Scientist: A glutamate on one helix of our target, the hydrogenase 3 maturation endopeptidase HyCI from an unclassified Candidatus Omnitrophota organism, forms a salt bridge with a 68-residue minibinder.

The target sequence is MKKNIKDKISRIVKKGGVVFMGVGNPLRSDDYAGLYVISKLKGDIFIDAGQMPENYTGRIAKIKPRKVLIVDAVDFKAAPGEIGIFDASQAGEFNFSTHGMSLGLFSSQLKQYGVESVLLVGIQPQSLEIKENTLSAVVKKTADELIEILKGGV

The starting binder is MTAFEKDVEDAVLYIEANQKRAGRQYDDEGLLMSREQIEDMVRKHLEKQSKRGRMVMKREIARKAAAQ

Co-folded model of the target and the binder:
């Protein structure tokens, strides 16, 4: 994981007030990555959203976080296992996620509940073949590094 | 009806349907948005999008609606 990305996530986590959402499909290889990350974390601020993050807006509004970070497999034309951070309010320009309605609308809805910003933490997939609960080695390595950062903040 | 207005209508209907499916979460907090609030939010978002961004959103809405 690039040092500047690791440092940015660590600073956001240390400041607090963050809800983390895992988004993905456990039946589609690396599309499981976001759900895998969340599955290794405990607490009310970790939401397994499956393929439908828009079903959890009420729960997020109840928590009243400062930021929401969405962990997802995202095709941003990088090498497999690379990680990027994107502002979800601008996602309509680049529909990065395979899992939902435009994250821009989702971000706008969360901002109605007082969320300051919604960020997409995207892991570049290697494979999206039908294969249950399985990550490629390169994606799993990045997911495990992310888990360690997120454990340090809760 | 313009293409922009149709895109607004499609997104509003989609968000209303999502809100209905998730109603129990919203009922606990009284956080259901009215159609007017949803429309205002959707218009503000779509006005910031390029034509391409709206086209991508439209495809996602159609795919999600077909999957129920």
């Amino acid at each position: 994981m690039k040092k500047n990305i690791k440092d940015k996530i660590s600073r956001i986590v240390k400041k607090g007030g963050v809800v983390f959402m895992g988004v993905g499909n456990p039946l589609r290889s690396d599309d499981y990555a976001g759900l895998y990350v969340i599955s290794k974390l405990k607490g009310d601020i970790f939401i397994d959203a499956g393929q439908m993050p828009e079903n959890y807006t009420g729960r997020i509004a109840k928590i009243k976080p400062r930021k929401v970070l969405i962990v997802d497999a995202v095709d941003f034309k990088a090498a497999p296992g690379e990680i990027g951070i994107f502002d979800a309010s601008q996602a309509g320009e680049f529909n990065f996620s395979t899992h939902g309605m435009s994250l821009g609308l989702f971000s706008s809805q969360l901002k109605q509940y007082g969320v300051e910003s919604v960020l997409l933490v995207g892991i570049q997939p290697q494979s999206l073949e039908i294969k249950e609960n399985t990550l490629s080695a390169v994606v799993k390595k990045t997911a495990d590094e992310l888990i360690e950062i997120l454990k340090g903040g809760v | 009806m313009t293409a922009f207005e149709k895109d607004v209508e499609d997104a509003v209907l989609y968000i209303e349907a999502n809100q209905k499916r998730a109603g129990r979460q919203y009922d606990d907090e009284g956080l259901l948005m009215s159609r007017e609030q949803i429309e205002d939010m959707v218009r503000k978002h779509l006005e910031k999008q390029s034509k391409r961004g709206r086209m991508v959103m439209k495809r996602e809405i159609a795919r999600k609606a077909a999957a129920q």

How do they fit together?

Colleague: All structures and binding effects here are computed predictions, not measurements. That glutamate, target E54, meets binder Y14, N18 and K64. Binder I15 and H45 lie against target L105, while the loop after the binder's first helix reaches target T57, A61 and Y113. Each design is built on the best so far, the reference, and compared with it.

Scientist: Is the Q37->R variant a stronger binder?

Colleague: No, it is predicted to bind about as well, so the reference stays. Binder Q37, in helix 2, has no lasting contact. Arginine reaches target Q112 and hydrogen-bonds to its backbone and side chain, but those bonds may only replace bonds to water.

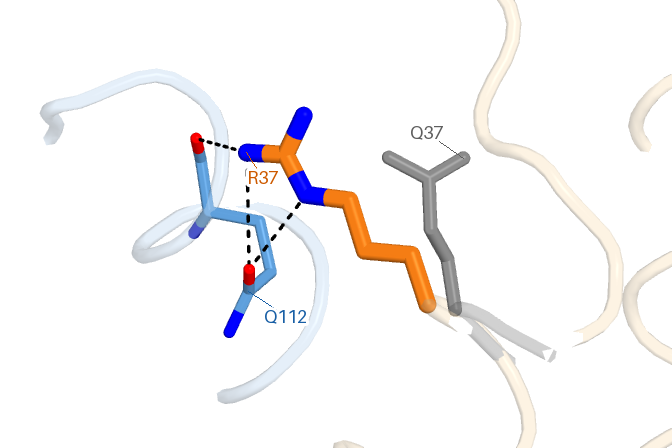
Q37->R beside target Q112, with the old side chain in gray, the new one in orange and the target in blue. These views use one predicted model apiece and draw its polar contacts as dashes; the description keeps to bonds found in a majority of the models.

Scientist: How would you classify the effect of M57->N on binding?

Colleague: Predicted binding decreases, and the change is dropped. Binder M57, in helix 3, only grazes target L105, yet with asparagine the binder has no reliable placement. A short polar group probably suits this greasy neighborhood poorly.

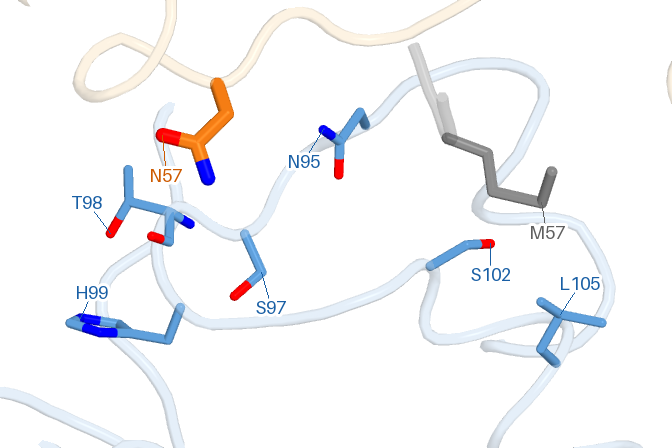
M57->N laid onto the earlier design's pose, near target H99, S102 and L105.

Scientist: Does Y14->V strengthen binding?

Colleague: No, modelled binding gets weaker, so tyrosine stays. From helix 1, binder Y14 hydrogen-bonds to target E54. Valine has neither the reach nor the hydroxyl and is less comfortable in a helix, which may explain why this design's pose is uncertain.

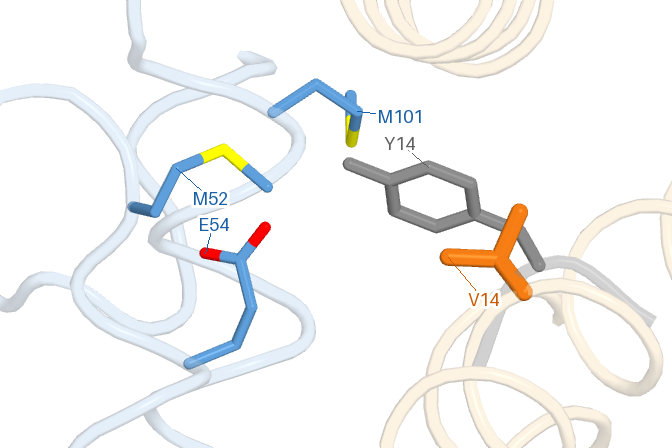
Y14->V with target M52, E54 and M101.

Scientist: Do A22->S and H45->F together give the target a stronger partner?

Colleague: Yes, a stronger one by prediction, and it becomes the reference. In helix 1, serine keeps alanine's contact with target N55 and adds a hydrogen bond to its backbone. In helix 2, phenylalanine keeps histidine's contacts with target G104 and L105 and also covers M101, as suits a nonpolar ring. Binder L31 stops resting against target Y113. Either change could account for the gain.

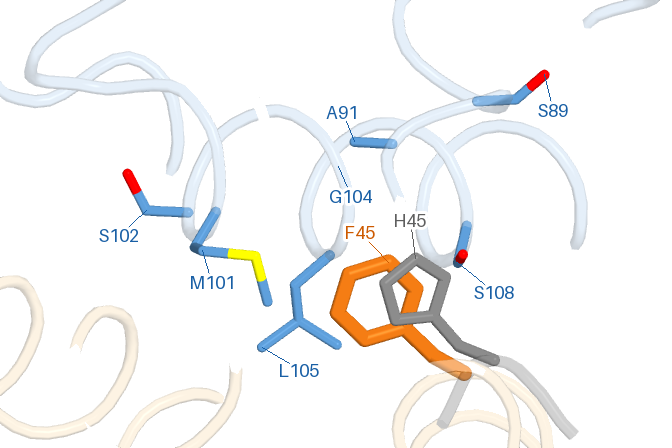
H45->F with target M101, G104 and L105.

Scientist: Can you tell me whether Q49->K damages the interface?

Colleague: No, it is expected to benefit binding, and it is carried forward. Like glutamine, lysine at this loop position lies against target M101, but its longer chain also offers a hydrogen bond to the backbone of target S89. New contacts elsewhere may contribute: binder I15, Q25 and E60 now touch target Q109, G58 and S102, respectively.

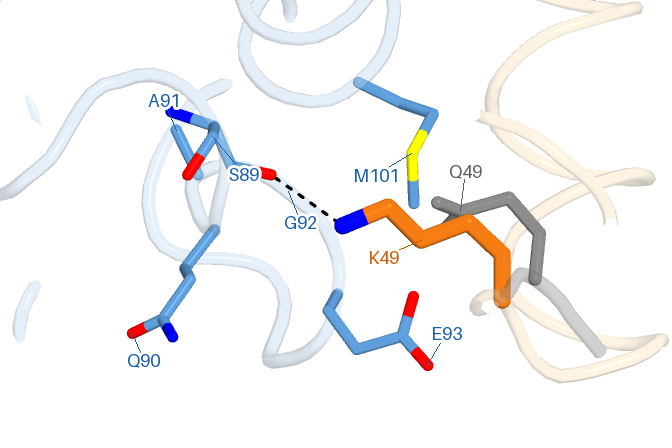
Q49->K with target S89, E93 and M101.

Scientist: Is the design with N18->Q a stronger binder?

Colleague: No, its computed binding is about the same, so asparagine remains. In helix 1, binder N18 just brushes target E54, whereas glutamine rests against it and hydrogen-bonds to target Q109. Binder Y14 loses its own packing against that glutamate, perhaps cancelling the benefit.

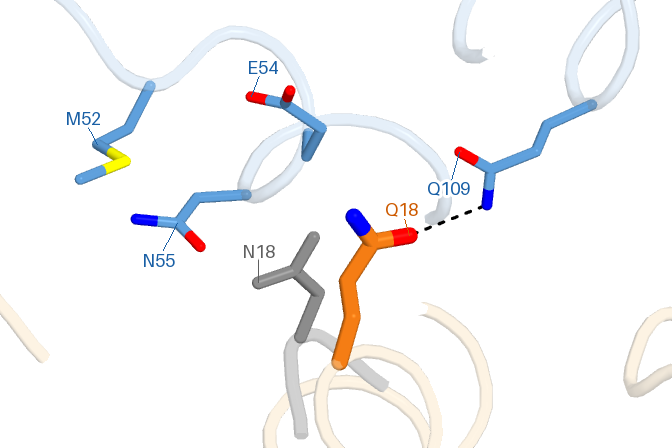
N18->Q with target E54, N55 and Q109.

Scientist: With Q25->L, is binding increased, decreased or unchanged?

Colleague: Greatly decreased in the prediction, so the reference stands. Binder Q25, at the end of helix 1, touches target G58 and hydrogen-bonds to the backbone of target R59. Leucine's side chain cannot make that bond, a plausible reason why no dependable pose emerges.

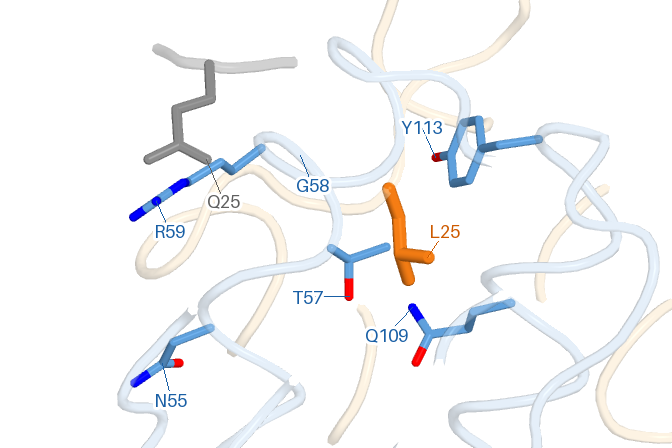
Q25->L overlaid on the earlier pose, near target N55, G58 and R59.

Scientist: Does M57->L strengthen the binder's hold?

Colleague: Yes, it strengthens predicted binding and joins the reference. Methionine at this point touches target M101; leucine contacts target S102 and L105 as well, although binder Q25 loses its packing against target G58. Together with the asparagine result, this suggests the spot prefers a hydrophobic side chain, with a compact, branched one fitting more snugly.

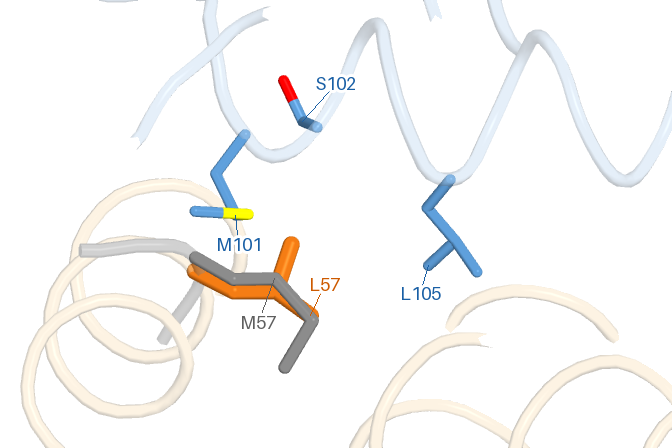
M57->L with target M101, S102 and L105.

Scientist: Could you check whether Y14->F with K64->L makes a stronger partner?

Colleague: It makes a far weaker one, as modelled, and neither change is kept. Phenylalanine still touches target E54 but loses tyrosine's hydrogen bond. In helix 3, leucine keeps lysine's contact with target M52 but gives up the salt bridge to E54 and the hydrogen bond to S102. Stripping polar partners from the glutamate probably hurts, though the changes cannot be judged separately.

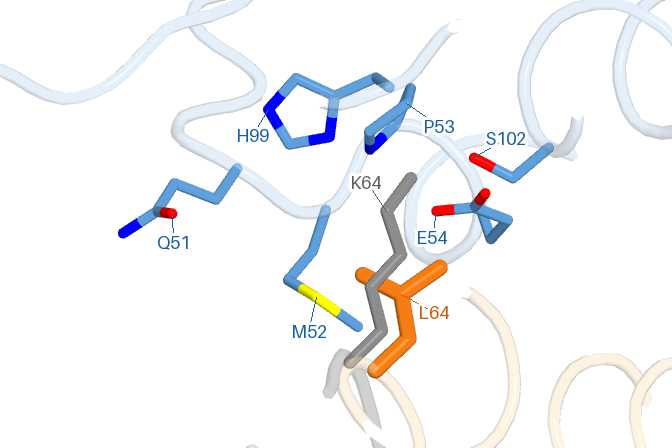
K64->L with target M52, E54 and S102.

Scientist: Does Q37->R damage the interface of the present reference?

Colleague: No, binding is expected to hold about level, and glutamine stays. Arginine again hydrogen-bonds to target Q112 where glutamine has no stable contact. In both backgrounds, the extra bonds bring no clear predicted gain.

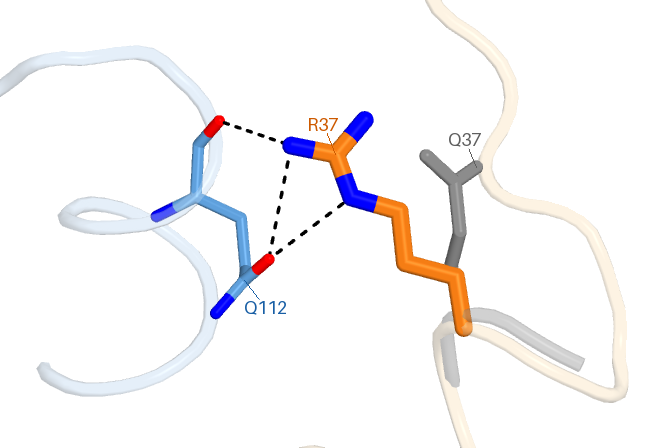
Q37->R next to target Q112.

Scientist: Is the variant with K49->V and K64->L a stronger binder?

Colleague: No, it is predicted to be much weaker, so both lysines stay. Valine still touches target M101 and leucine target M52, but the hydrogen bonds to target S89 and S102 vanish, along with the E54 salt bridge. Nonpolar contact alone seems insufficient. K64->L recurs in large losses, which makes it suspect, but it never appears alone.

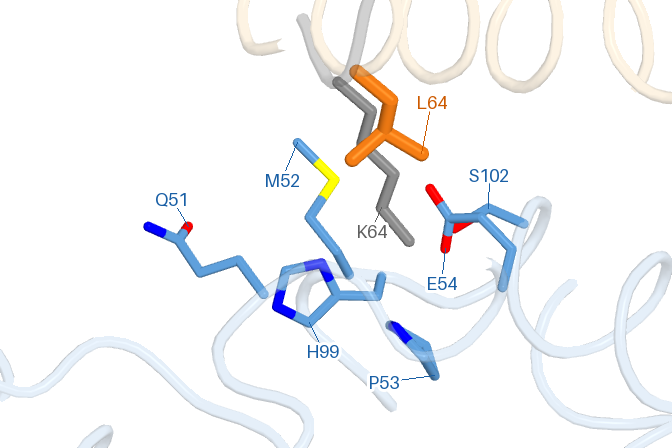
K64->L among target M52, E54, H99 and S102.

Scientist: How would you classify L31->K?

Colleague: As a large decrease in computed binding, so it is discarded. Binder L31, in the loop, leans on target A61 while its backbone hydrogen-bonds to target Y113. With lysine the pose is unresolved; a long, charged side chain may be hard to accommodate there.

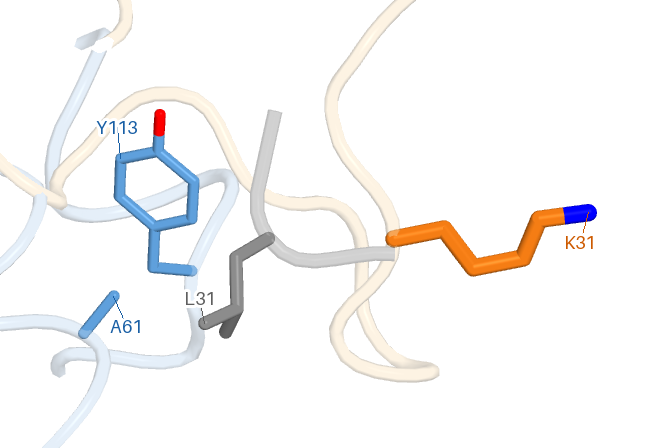
L31->K superimposed on the earlier pose, beside target A61 and Y113.

Scientist: Do I15->Q and S50->H strengthen binding?

Colleague: No, predicted binding gets far weaker, and both are left behind. Binder I15, in helix 1, sits against target L105, and binder S50, in a loop, hydrogen-bonds to target E93. The variant cannot be placed reliably. A polar amide against leucine, or a bulky ring replacing a small hydroxyl, could be responsible.

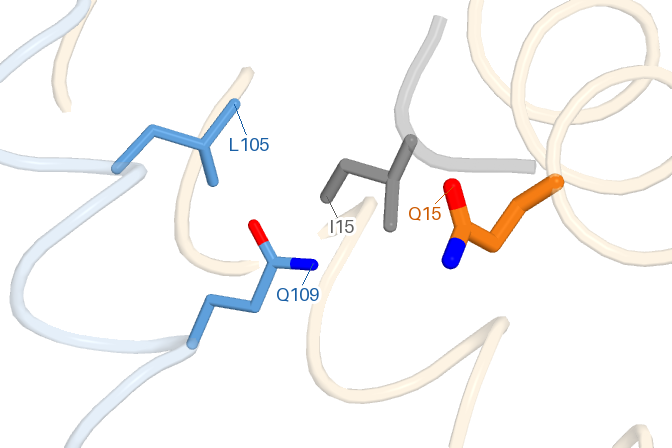
I15->Q laid onto the earlier pose, near target L105 and Q109.

Scientist: Would S22->K plus E60->R give the target a stronger partner?

Colleague: No, a much weaker one by prediction, so the reference holds. Binder S22 now only skims target N55, but binder E60, in helix 3, nestles against target T98, H99, M101 and S102. It accepts hydrogen bonds from the M101 and S102 backbone and the S102 side chain, a role arginine cannot fill. That could explain the uncertain pose, though lysine might also crowd position 22.

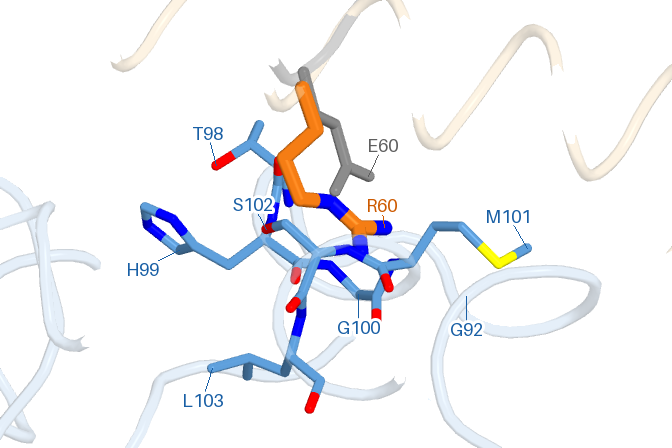
E60->R overlaid on the earlier pose, with target T98, H99, M101 and S102.

Scientist: Does L32->I harm the interface?

Colleague: No, modelled binding stays about the same, and leucine is retained. Neither side chain at this binder loop position keeps hold of the target, so swapping such similar residues presumably matters little.

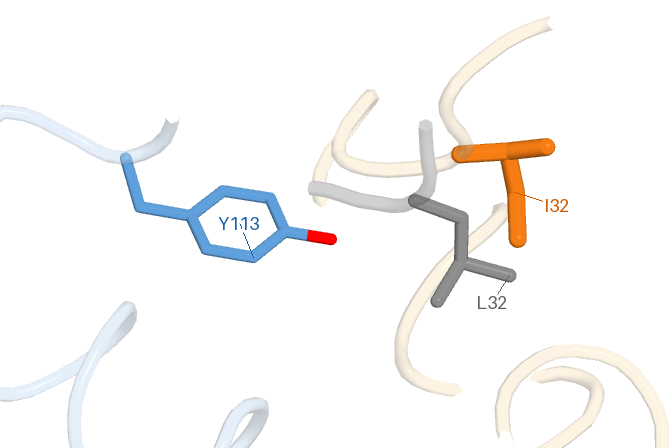
L32->I with target Y113.

Scientist: Is the F45->G design a stronger binder?

Colleague: No, it is computed to be far weaker and is set aside. Binder F45 covers target M101, G104 and L105, and without it no convincing pose appears. Glycine removes that nonpolar cover and may also loosen helix 2.

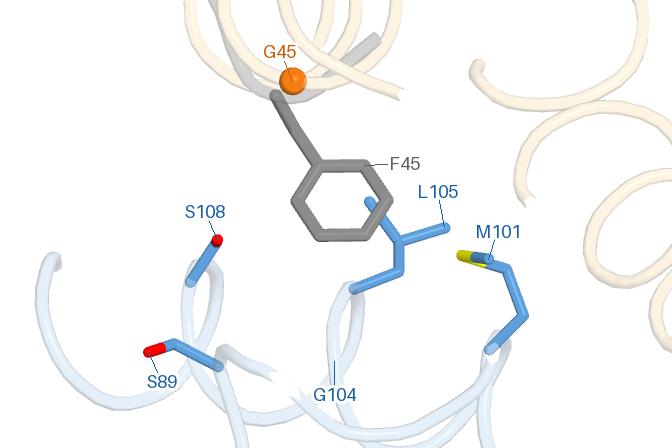
F45->G placed on the earlier pose, with target M101, G104 and L105.

Scientist: Do K49->Y and R52->N leave binding increased, decreased or unchanged?

Colleague: Sharply decreased, by prediction, so neither is adopted. Tyrosine preserves lysine's bond to the target S89 backbone and its contact with target M101. In helix 3, asparagine loses arginine's hydrogen bond to the backbone of target E93. Both changes remove positive charge near that acidic residue, so either may matter.

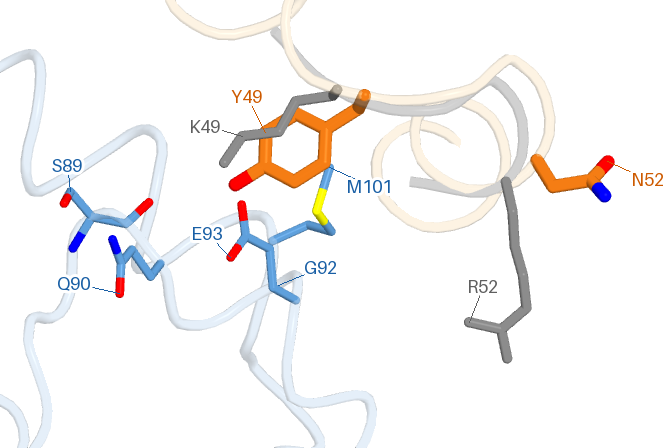
K49->Y and R52->N with target S89, E93 and M101.

Scientist: Does G23->A with L31->G strengthen binding?

Colleague: Yes, predicted binding strengthens, and both enter the reference. Binder position 23 has no steady contact either way, though alanine may stabilize helix 1. Glycine at 31 gives up leucine's contact with target A61 but keeps the backbone bond to target Y113, and binder Q25 settles against target G58 and R59. The contacts do not reveal which change helps, but the leucine side chain is dispensable in this pairing.

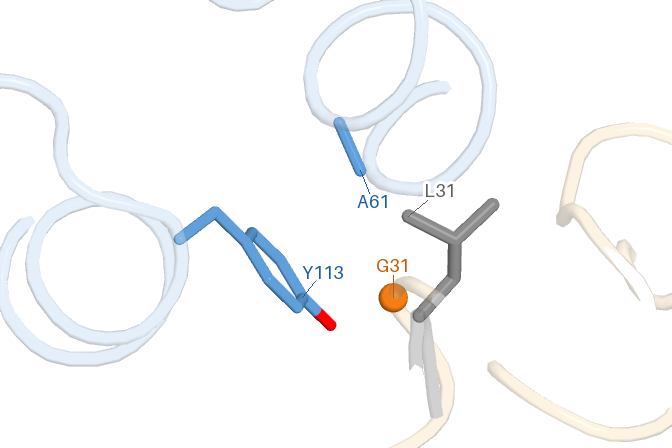
L31->G with target A61 and Y113.

Scientist: Can you tell me whether M41->L and F45->M damage the interface?

Colleague: Yes, binding is expected to suffer badly, and the reference is unchanged. In helix 2, binder M41 lies across target S108, Q109 and Q112, while binder F45 covers target M101, G104 and L105. Both replacements are hydrophobic, yet the pose becomes unreliable, suggesting that shape matters at one or both positions.

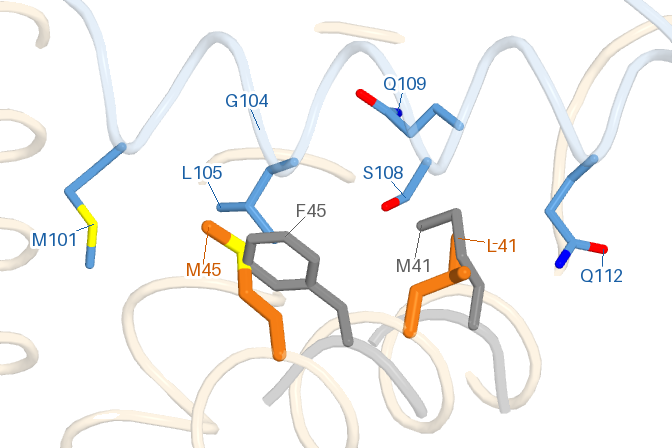
F45->M and M41->L with target M101, L105, S108, Q109 and Q112.

Scientist: Which design comes out best overall?

Colleague: The one carrying A22->S, G23->A, L31->G, H45->F, Q49->K and M57->L. It is predicted to bind far better than the starting design, with a confidently modelled interface.

Its sequence is MTAFEKDVEDAVLYIEANQKRSARQYDDEGGLMSREQIEDMVRKFLEKKSKRGRMVLKREIARKAAAQ

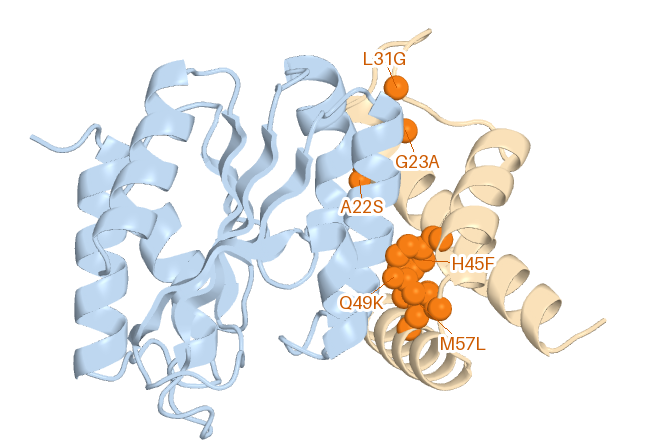
The final complex, with the target in pale blue, the binder in pale orange and side chains that differ from the start as orange spheres.

Scientist: What does this target want from a binder?

Colleague: The predictions favor well-fitted hydrophobic cover over target M101 and L105, supplied by binder I15, F45 and L57, with binder M33 and M41 against target Q109 and Q112.

Around that patch, they favor specific polar partners. Target E54 takes a hydroxyl from binder Y14 and a positive charge from binder K64. The target backbone at M101 and S102 takes the carboxylate of binder E60, and target E93 pairs with binder K49 in the final model. Binder Q25 and Y26 hydrogen-bond along the target helix around G58, and a small residue such as serine fits at binder position 22. At position 31, the backbone bond to target Y113 appears to be enough.

The predictions argue against asparagine at binder position 57, glycine at 45, lysine at 31, and replacing the hydrogen-bonding side chains at 14 or 25 with nonpolar ones. Paired changes also caution against losing the charges at 49, 52, 60 and 64. Extra hydrogen bonds from positions 18 or 37 bring no clear predicted benefit, so the hydrophobic fit and its surrounding polar anchors come first.